# A minibinder against an Atopomonas DUF3859 protein

The starting design is a 64-residue minibinder set against a DUF3859 domain-containing protein from Atopomonas. All structures and outcomes here are computed predictions, untested by experiment.

Target sequence: MRQVIWAVGLCLPVLAQAQVSLQGEVEAGLFIHQHTDLKEGERVLLRNDQPIEPTRSIPARLGSKFGVRFSLAGKQQGDQPLTFLYLTPGVIDGQGQRLDRFEVQQALQPHTRHEVMAFEFSEQGEVVPGQWRFLVFQGPRKLLEEHFEVR

Starting binder sequence: QRYITVTSPKGDSMEVENPFPGVEYYIDPDDPDILLVLVKGKILKFPIGTRYKDINKRIEEALQ

Computed backbone of the complex, before any changes:
Amino acid sequence: MRQVIWAVGLCLPVLAQAQVSLQGEVEAGLFIHQHTDLKEGERVLLRNDQPIEPTRSIPARLGSKFGVRFSLAGKQQGDQPLTFLYLTPGVIDGQGQRLDRFEVQQALQPHTRHEVMAFEFSEQGEVVPGQWRFLVFQGPRKLLEEHFEVR
Amino acid sequence: QRYITVTSPKGDSMEVENPFPGVEYYIDPDDPDILLVLVKGKILKFPIGTRYKDINKRIEEALQ
Repeated sequence: MRQVIWAVGLCLPVLAQAQVSLQGEVEAGLFIHQHTDLKEGERVLLRNDQPIEPTRSIPARLGSKFGVRFSLAGKQQGDQPLTFLYLTPGVIDGQGQRLDRFEVQQALQPHTRHEVMAFEFSEQGEVVPGQWRFLVFQGPRKLLEEHFEVR
Repeated sequence: QRYITVTSPKGDSMEVENPFPGVEYYIDPDDPDILLVLVKGKILKFPIGTRYKDINKRIEEALQ
């Protein structure tokens, strides 16, 4: 019986580690704040559907929020999380340390329509002109990479 | 500030800035524009548009 091939199909135990793939276009640019009464750099609770102005040129000022929004096909509960890797020209954190890179693990949630990877300049030490690189991995696989120029 | 995504079973999502350790974040099942934050057995509610300064202050107060 062809279904008995499942005993031989023990060679397929990795199906529980299904790989995701990009679906559709990657939106990259500035996230548009919908509240106009905010001080520069002030942040509010937002839905994960903010408008994005397509651009690779990011104003070097408090309150600029930029990055990518993308959709994934093949998501399953318990999938290996994404790694968001930010490469920076050298952010100065609240401790005074220079950081060229950040990593964030983002759990995959099968019912989410979009994934968002964003950075918002909320402290002056974060407002560093130069090239910023945003990379998304699942384990060793690079799913996307975007570059922004902050000036 | 880095953000994470919080998603409801219905697929609604919010971005949450630098979540506090030991604090749980959910979208209100009855209102997709409300964030629920569970802190030491208390439930805090924040609508979309609430300033993170105010959210974080209330969480810090509840953690005291």

The binder's strand 1 runs from Q1, beside target E120, to T7, beside target Q109. Strand 2 pairs with the backbone of target L46 and N48. Binder residues 49 to 52 make backbone hydrogen bonds with target R43 and L45, while binder M14, L35 and I55 gather around L45. All substitutions are in the binder, and each trial is compared with the baseline, the best design so far.

## Strand 2 and the binder's loops

Trial 1 substitutes E to K at position 15, which may make the binder less potent than the baseline. E15 forms a salt bridge with target K65 and a backbone hydrogen bond with L46. The variant has no reliable docked position, plausibly because lysine puts a positive charge beside K65.

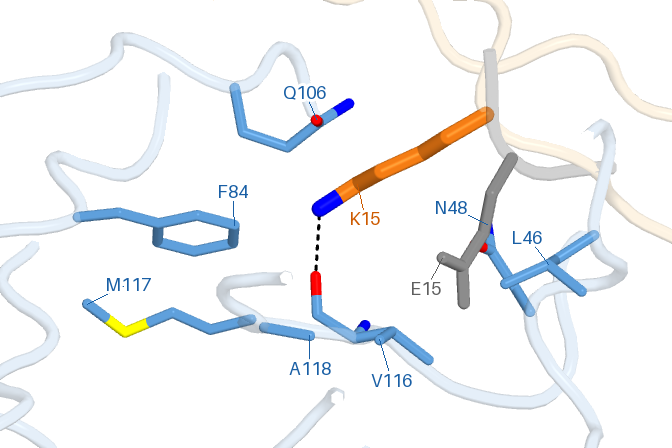
E to K at position 15 near target L46, N48 and V116, with the old side chain gray, the new one orange and the target blue. Dashes in these pictures mark polar contacts in a single prediction; the description keeps to bonds found in a majority of the models.

Trial 2 is E to Q at position 15, and the short version is likely much better binding. Neutral glutamine gives up the contacts with target K65, L46 and N48 and hydrogen-bonds to the V116 backbone. Binder T5 and G11 gain hydrogen bonds while Q1 loses some, so the benefit may come from a broader resettling. Q15 enters the baseline.

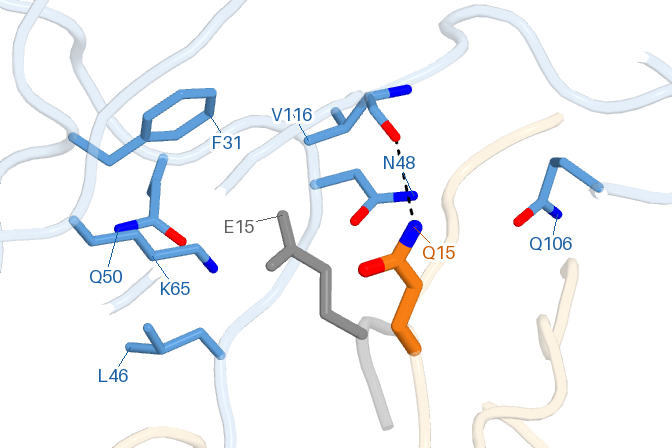
E to Q at position 15, with target L46, N48, K65 and V116.

Trial 3 combines N to D at position 18, D to N at position 33 and I to V at position 48, and the variant is modelled to bind far more tightly. D18 grazes target V104, N33 replaces a salt bridge to R47 with a hydrogen bond, and V48 sits more lightly on L46 and R47. Binder Q1 regains its bonds to target E120 and E126, and R2 picks up Y86. The substitutions carry forward together, with none individually credited.

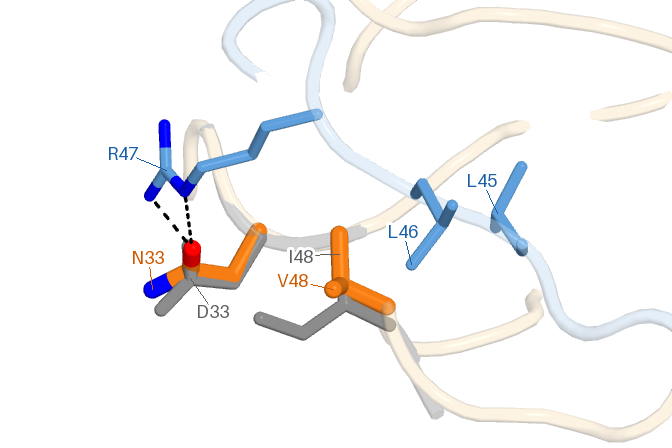
I to V at position 48 and D to N at position 33 near target L45, L46 and R47, with the old binder overlaid on the new pose.

Trial 4, P to N at position 19, is expected to gain affinity. Neither loop residue holds a steady target contact, although the backbones of binder T7 and P32 gain hydrogen bonds to target Q109 and R47. Removing proline's constraint may let the binder settle, but that is an inference. N19 is kept.

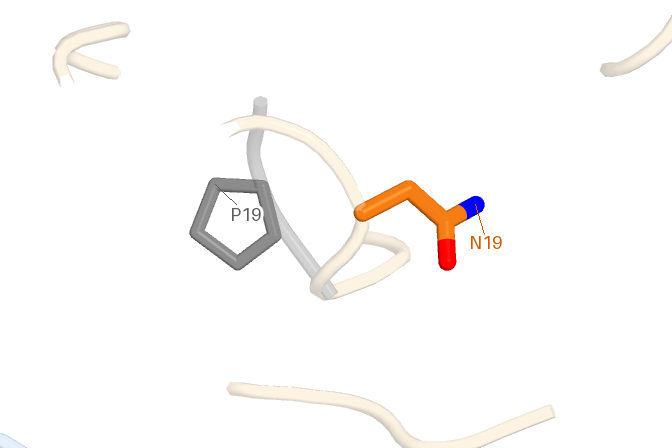
P to N at position 19, with no target residue close enough to draw.

## Strand 1 and the surface around target L45

Trial 5, Y to E at position 3, is predicted to be a strongly affinity-reducing change. Y3 lies against target K65, A118 and E120 and hydrogen-bonds to E120, whereas the variant finds no dependable pose. Glutamate probably cannot supply tyrosine's ring and hydrogen-bond donor, and it may also repel E120.

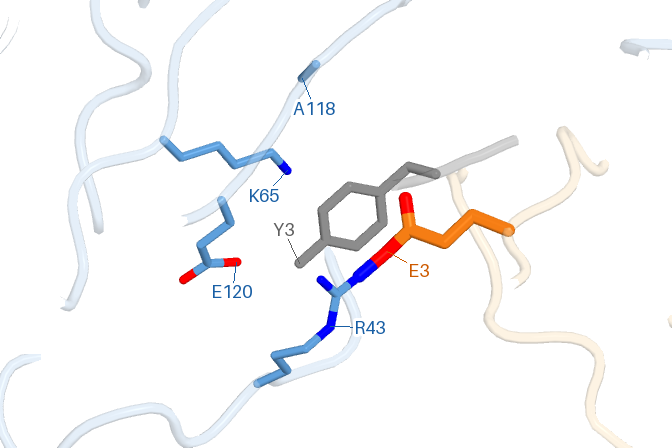
Y to E at position 3, with target R43, K65, A118 and E120.

Trial 6 is R to E at position 2, which according to the prediction binds far worse than the baseline. R2 rests on target Y86, F102, V104 and F119, while E2 keeps no lasting contact. Arginine's long chain and flat guanidinium group probably suit this aromatic patch in a way a short acid cannot.

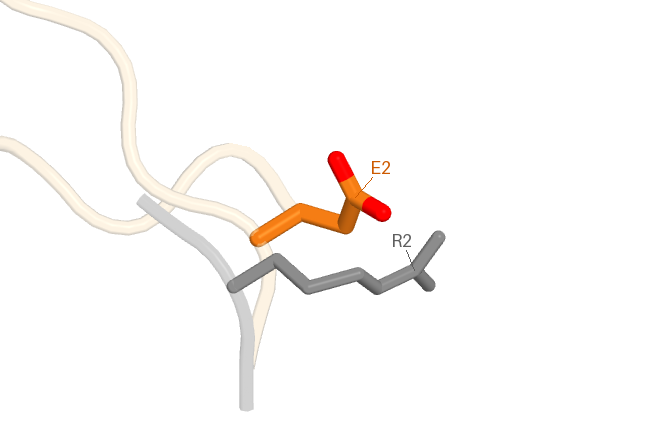
R to E at position 2, with the old binder overlaid on the new pose and no target residue close enough to draw.

Trial 7, F to Y at position 46, may leave the binder about equally potent. Both rings only brush target L45, so the added hydroxyl seems to have little to do, and binder Q15 loses its hydrogen bond to target N48. The baseline retains F46.

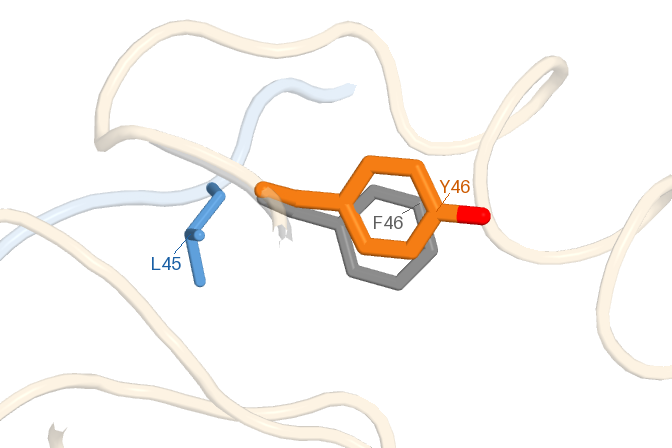
F to Y at position 46, beside target L45.

Trial 8 brings R to Y at position 2, S to L at position 13 and D to V at position 18. In short, binding is likely much worse. Y2 keeps the target's aromatic patch but misses V104, and V18 also leaves V104. L13 lies against target T112, losing the backbone pairing that S13 has with N48, and binder T7 sheds contacts. Any of the substitutions could be responsible.

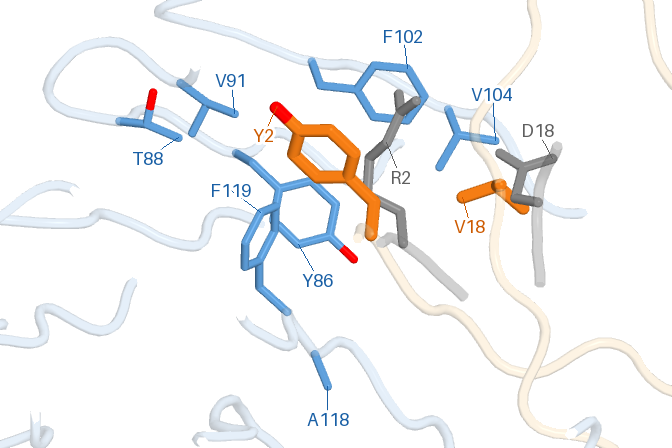
R to Y at position 2 and D to V at position 18, with target Y86, F102, V104 and F119.

Trial 9 joins Y to N at position 3, P to L at position 47 and R to K at position 51, giving far weaker modelled binding. K51 preserves the salt bridges to target D37 and E42, and L47, like the proline, only skims L45. N3 makes no steady contact, and binder Q1 loses target R43, E120 and E126. Position 3 is the natural suspect, though it is not isolated here.

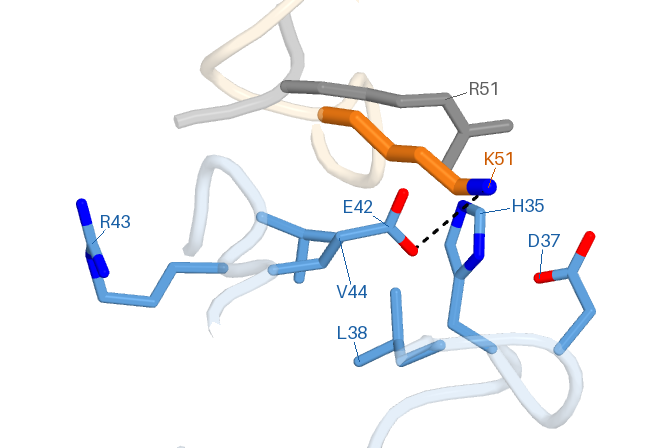
R to K at position 51, with target D37, L38 and E42.

Trial 10, Y to M at position 52, is expected to keep about the baseline's affinity. At the start of the binder's helix, methionine reproduces tyrosine's backbone bond to target R43 and its packing against R43, V44 and L45. A sizeable hydrophobic side chain appears sufficient without a ring. Y52 stays.

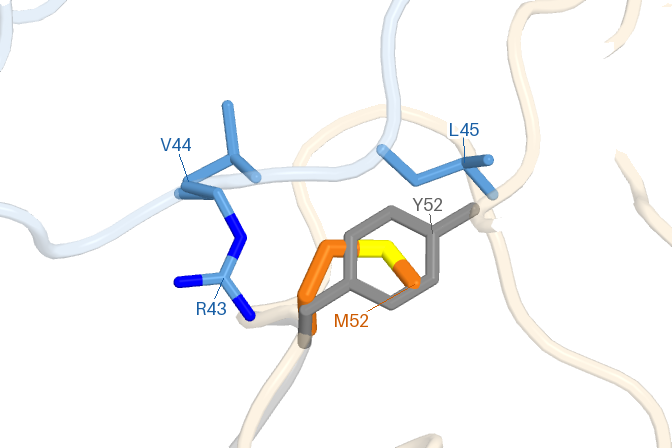
Y to M at position 52, with target R43, V44 and L45.

Trial 11, R to K at position 2, is computed to reduce affinity sharply. Lysine keeps the charge but loses the patch formed by target Y86, F102, V104 and F119, and binder Q1 loses its bonds to E120 and E126. With both lysine and glutamate faring poorly, arginine's shape probably matters beyond its charge.

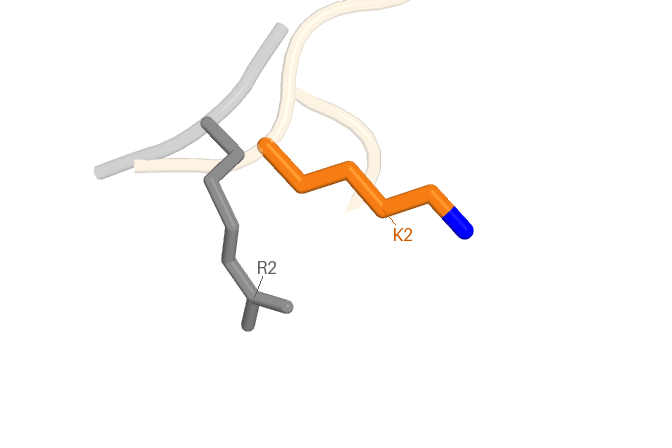
R to K at position 2, with the old binder overlaid on the new pose and no target residue near enough to show.

## Side chains along strands 1 and 2

Trial 12 combines V to S at position 6, S to D at position 13 and E to D at position 17, and the prediction is far worse binding. In the baseline, V6 grazes target Q109, S13 pairs with N48 and E17 forms a salt bridge with R43. The variant has no reliable placement, so the cause is unresolved, though serine and aspartate generally favor strands less than valine does.

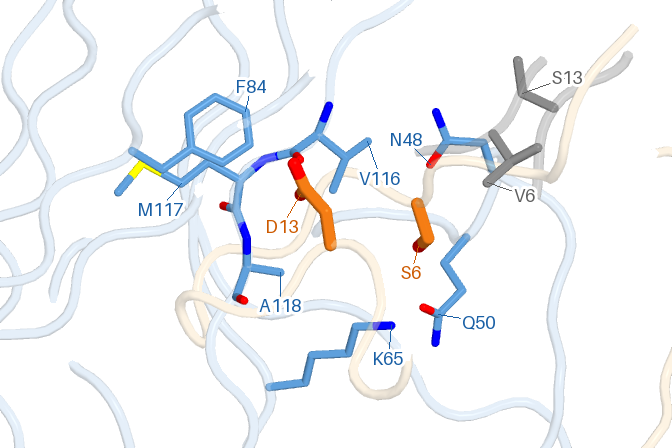
S to D at position 13 and V to S at position 6, overlaid on the earlier pose, with target N48, K65, F84 and V116.

Trial 13, Y to F at position 3, may render the binder much less potent. Only a hydroxyl is removed, yet the ring leaves target K65, A118 and E120 and merely brushes R43. Binder Q1 also loses its hold. The hydroxyl's bond to E120 probably helps seat this end of the strand.

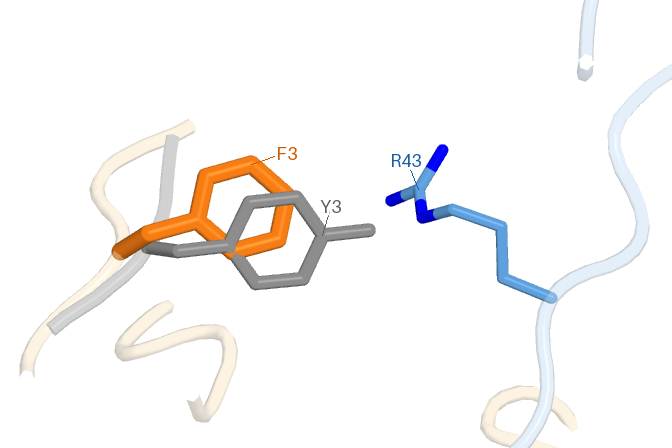
Y to F at position 3 beside target R43, with the old binder overlaid on the new pose.

Trial 14 is M to F at position 14, with likely no real change in binding. The ring extends methionine's contact with target L45 to L46 and R47, but binder S13 and Q15 lose hydrogen bonds to target N48. These effects may cancel, and M14 stays.

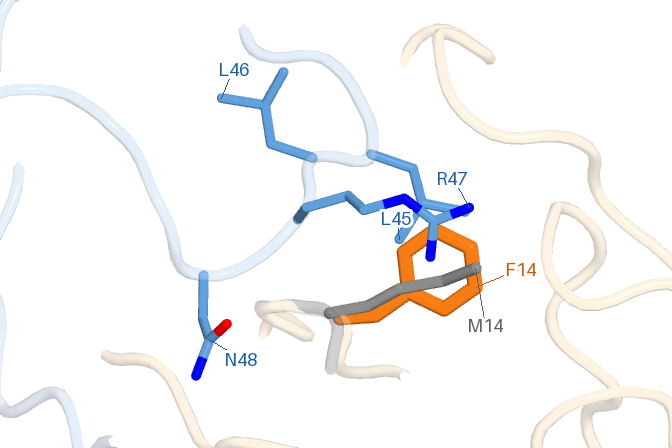
M to F at position 14, with target L45, L46, R47 and N48.

Trial 15, Q to E at position 15, is modelled to bind about as tightly as the baseline. By now Q15 pairs with the target L46 backbone, hydrogen-bonds to N48 and K65, and lies against V116. Glutamate keeps L46 and V116, drops N48 and restores the K65 salt bridge. Glutamine's large advantage in trial 2 therefore seems to depend on the surrounding sequence. Q15 remains.

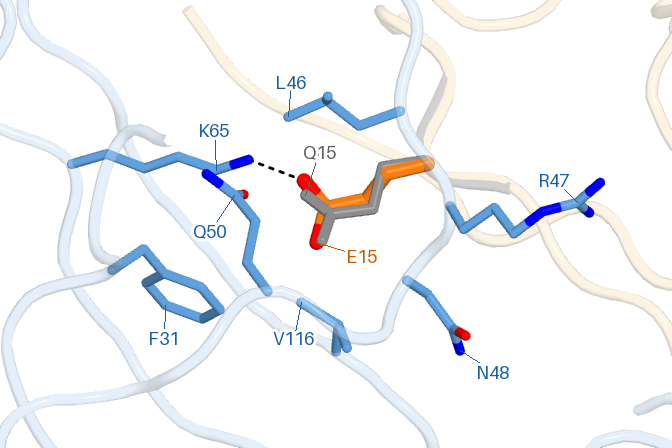
Q to E at position 15, with target L46, N48, K65 and V116.

Trial 16 makes Q to Y at position 15, D to F at position 18 and R to I at position 51, and is expected to lose much affinity. Y15 retains target V116 but none of glutamine's hydrogen bonds, while F18 still just grazes V104. I51 touches target E42 but cannot form salt bridges with it or D37. Either polar loss could contribute.

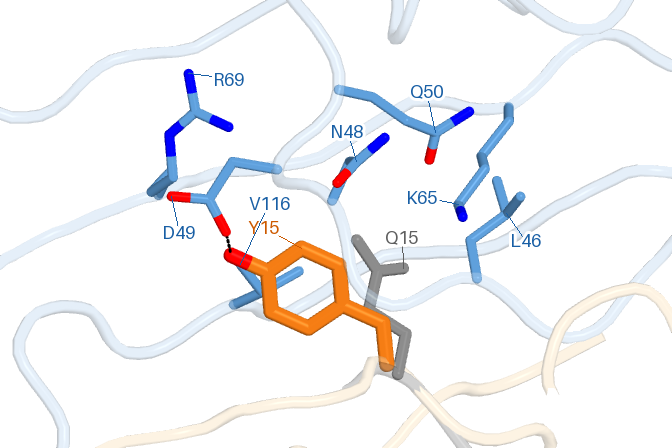
Q to Y at position 15, with target L46, N48, K65 and V116.

Trial 17 sets Y to K at position 3, T to R at position 5 and E to M at position 17, together a large predicted loss of affinity. The replaced residues engage target E120, Q106 and Q109, and R43, respectively, and the variant has no dependable pose. Losing Y3 might suffice, judging from trials 5 and 13, but the effects cannot be separated.

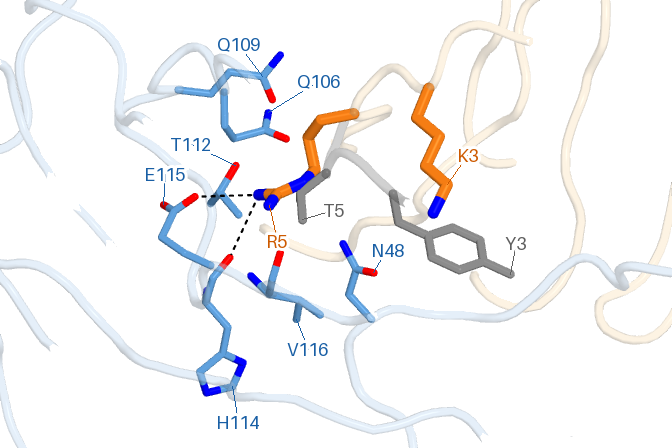
T to R at position 5 and Y to K at position 3, with target Q106, Q109, T112 and V116.

Trial 18 combines Q to L at position 1, I to Y at position 4 and T to H at position 7, and is predicted to bind far worse. L1 keeps the backbone bonds to target E120 and E126, and Y4 remains marginal. H7 loses threonine's hydrogen bonds to target Q109 and T112, while binder P9, G11 and Q15 lose backbone bonds. Position 7 is a plausible but unproven cause.

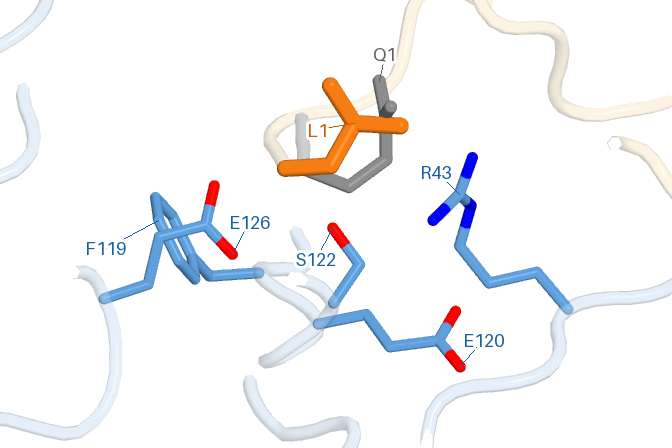
Q to L at position 1, with target R43, E120 and E126.

## The whole interface

The best design comes from trial 4 and carries Q15, D18, N19, N33 and V48. It has a confidently modelled interface and is predicted to bind far better than the start.

Final binder sequence: QRYITVTSPKGDSMQVEDNFPGVEYYIDPDDPNILLVLVKGKILKFPVGTRYKDINKRIEEALQ

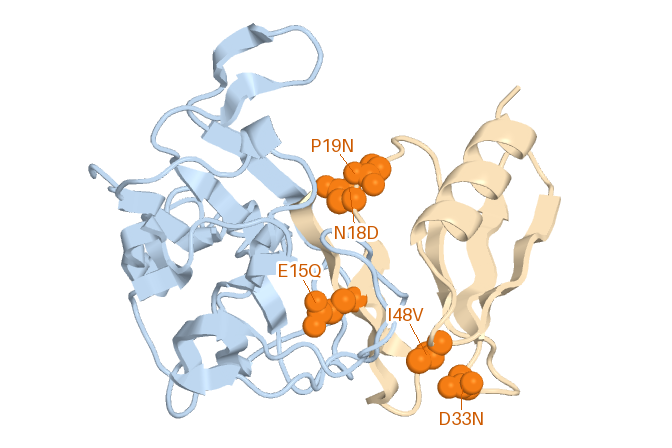
The final complex, with the target pale blue, the binder pale orange and the side chains that differ from the start as orange spheres.

The predictions favor arginine at binder position 2, against the target's aromatic patch, and tyrosine at position 3, hydrogen-bonded to target E120. Even the conservative replacements K2 and F3 are best avoided. Position 15, near target K65, accepts glutamine or, in the improved design, glutamate, while lysine is disfavored in the starting design.

Around target L45, the predictions tolerate varied hydrophobic side chains: M or F at binder position 14, and Y or M at 52. Extra bulk at 14 brings no clear gain. On weaker evidence from combined substitutions, they favor keeping small polar residues at 7 and 13, glutamate at 17 facing target R43, and a positive side chain at 51 facing target D37 and E42.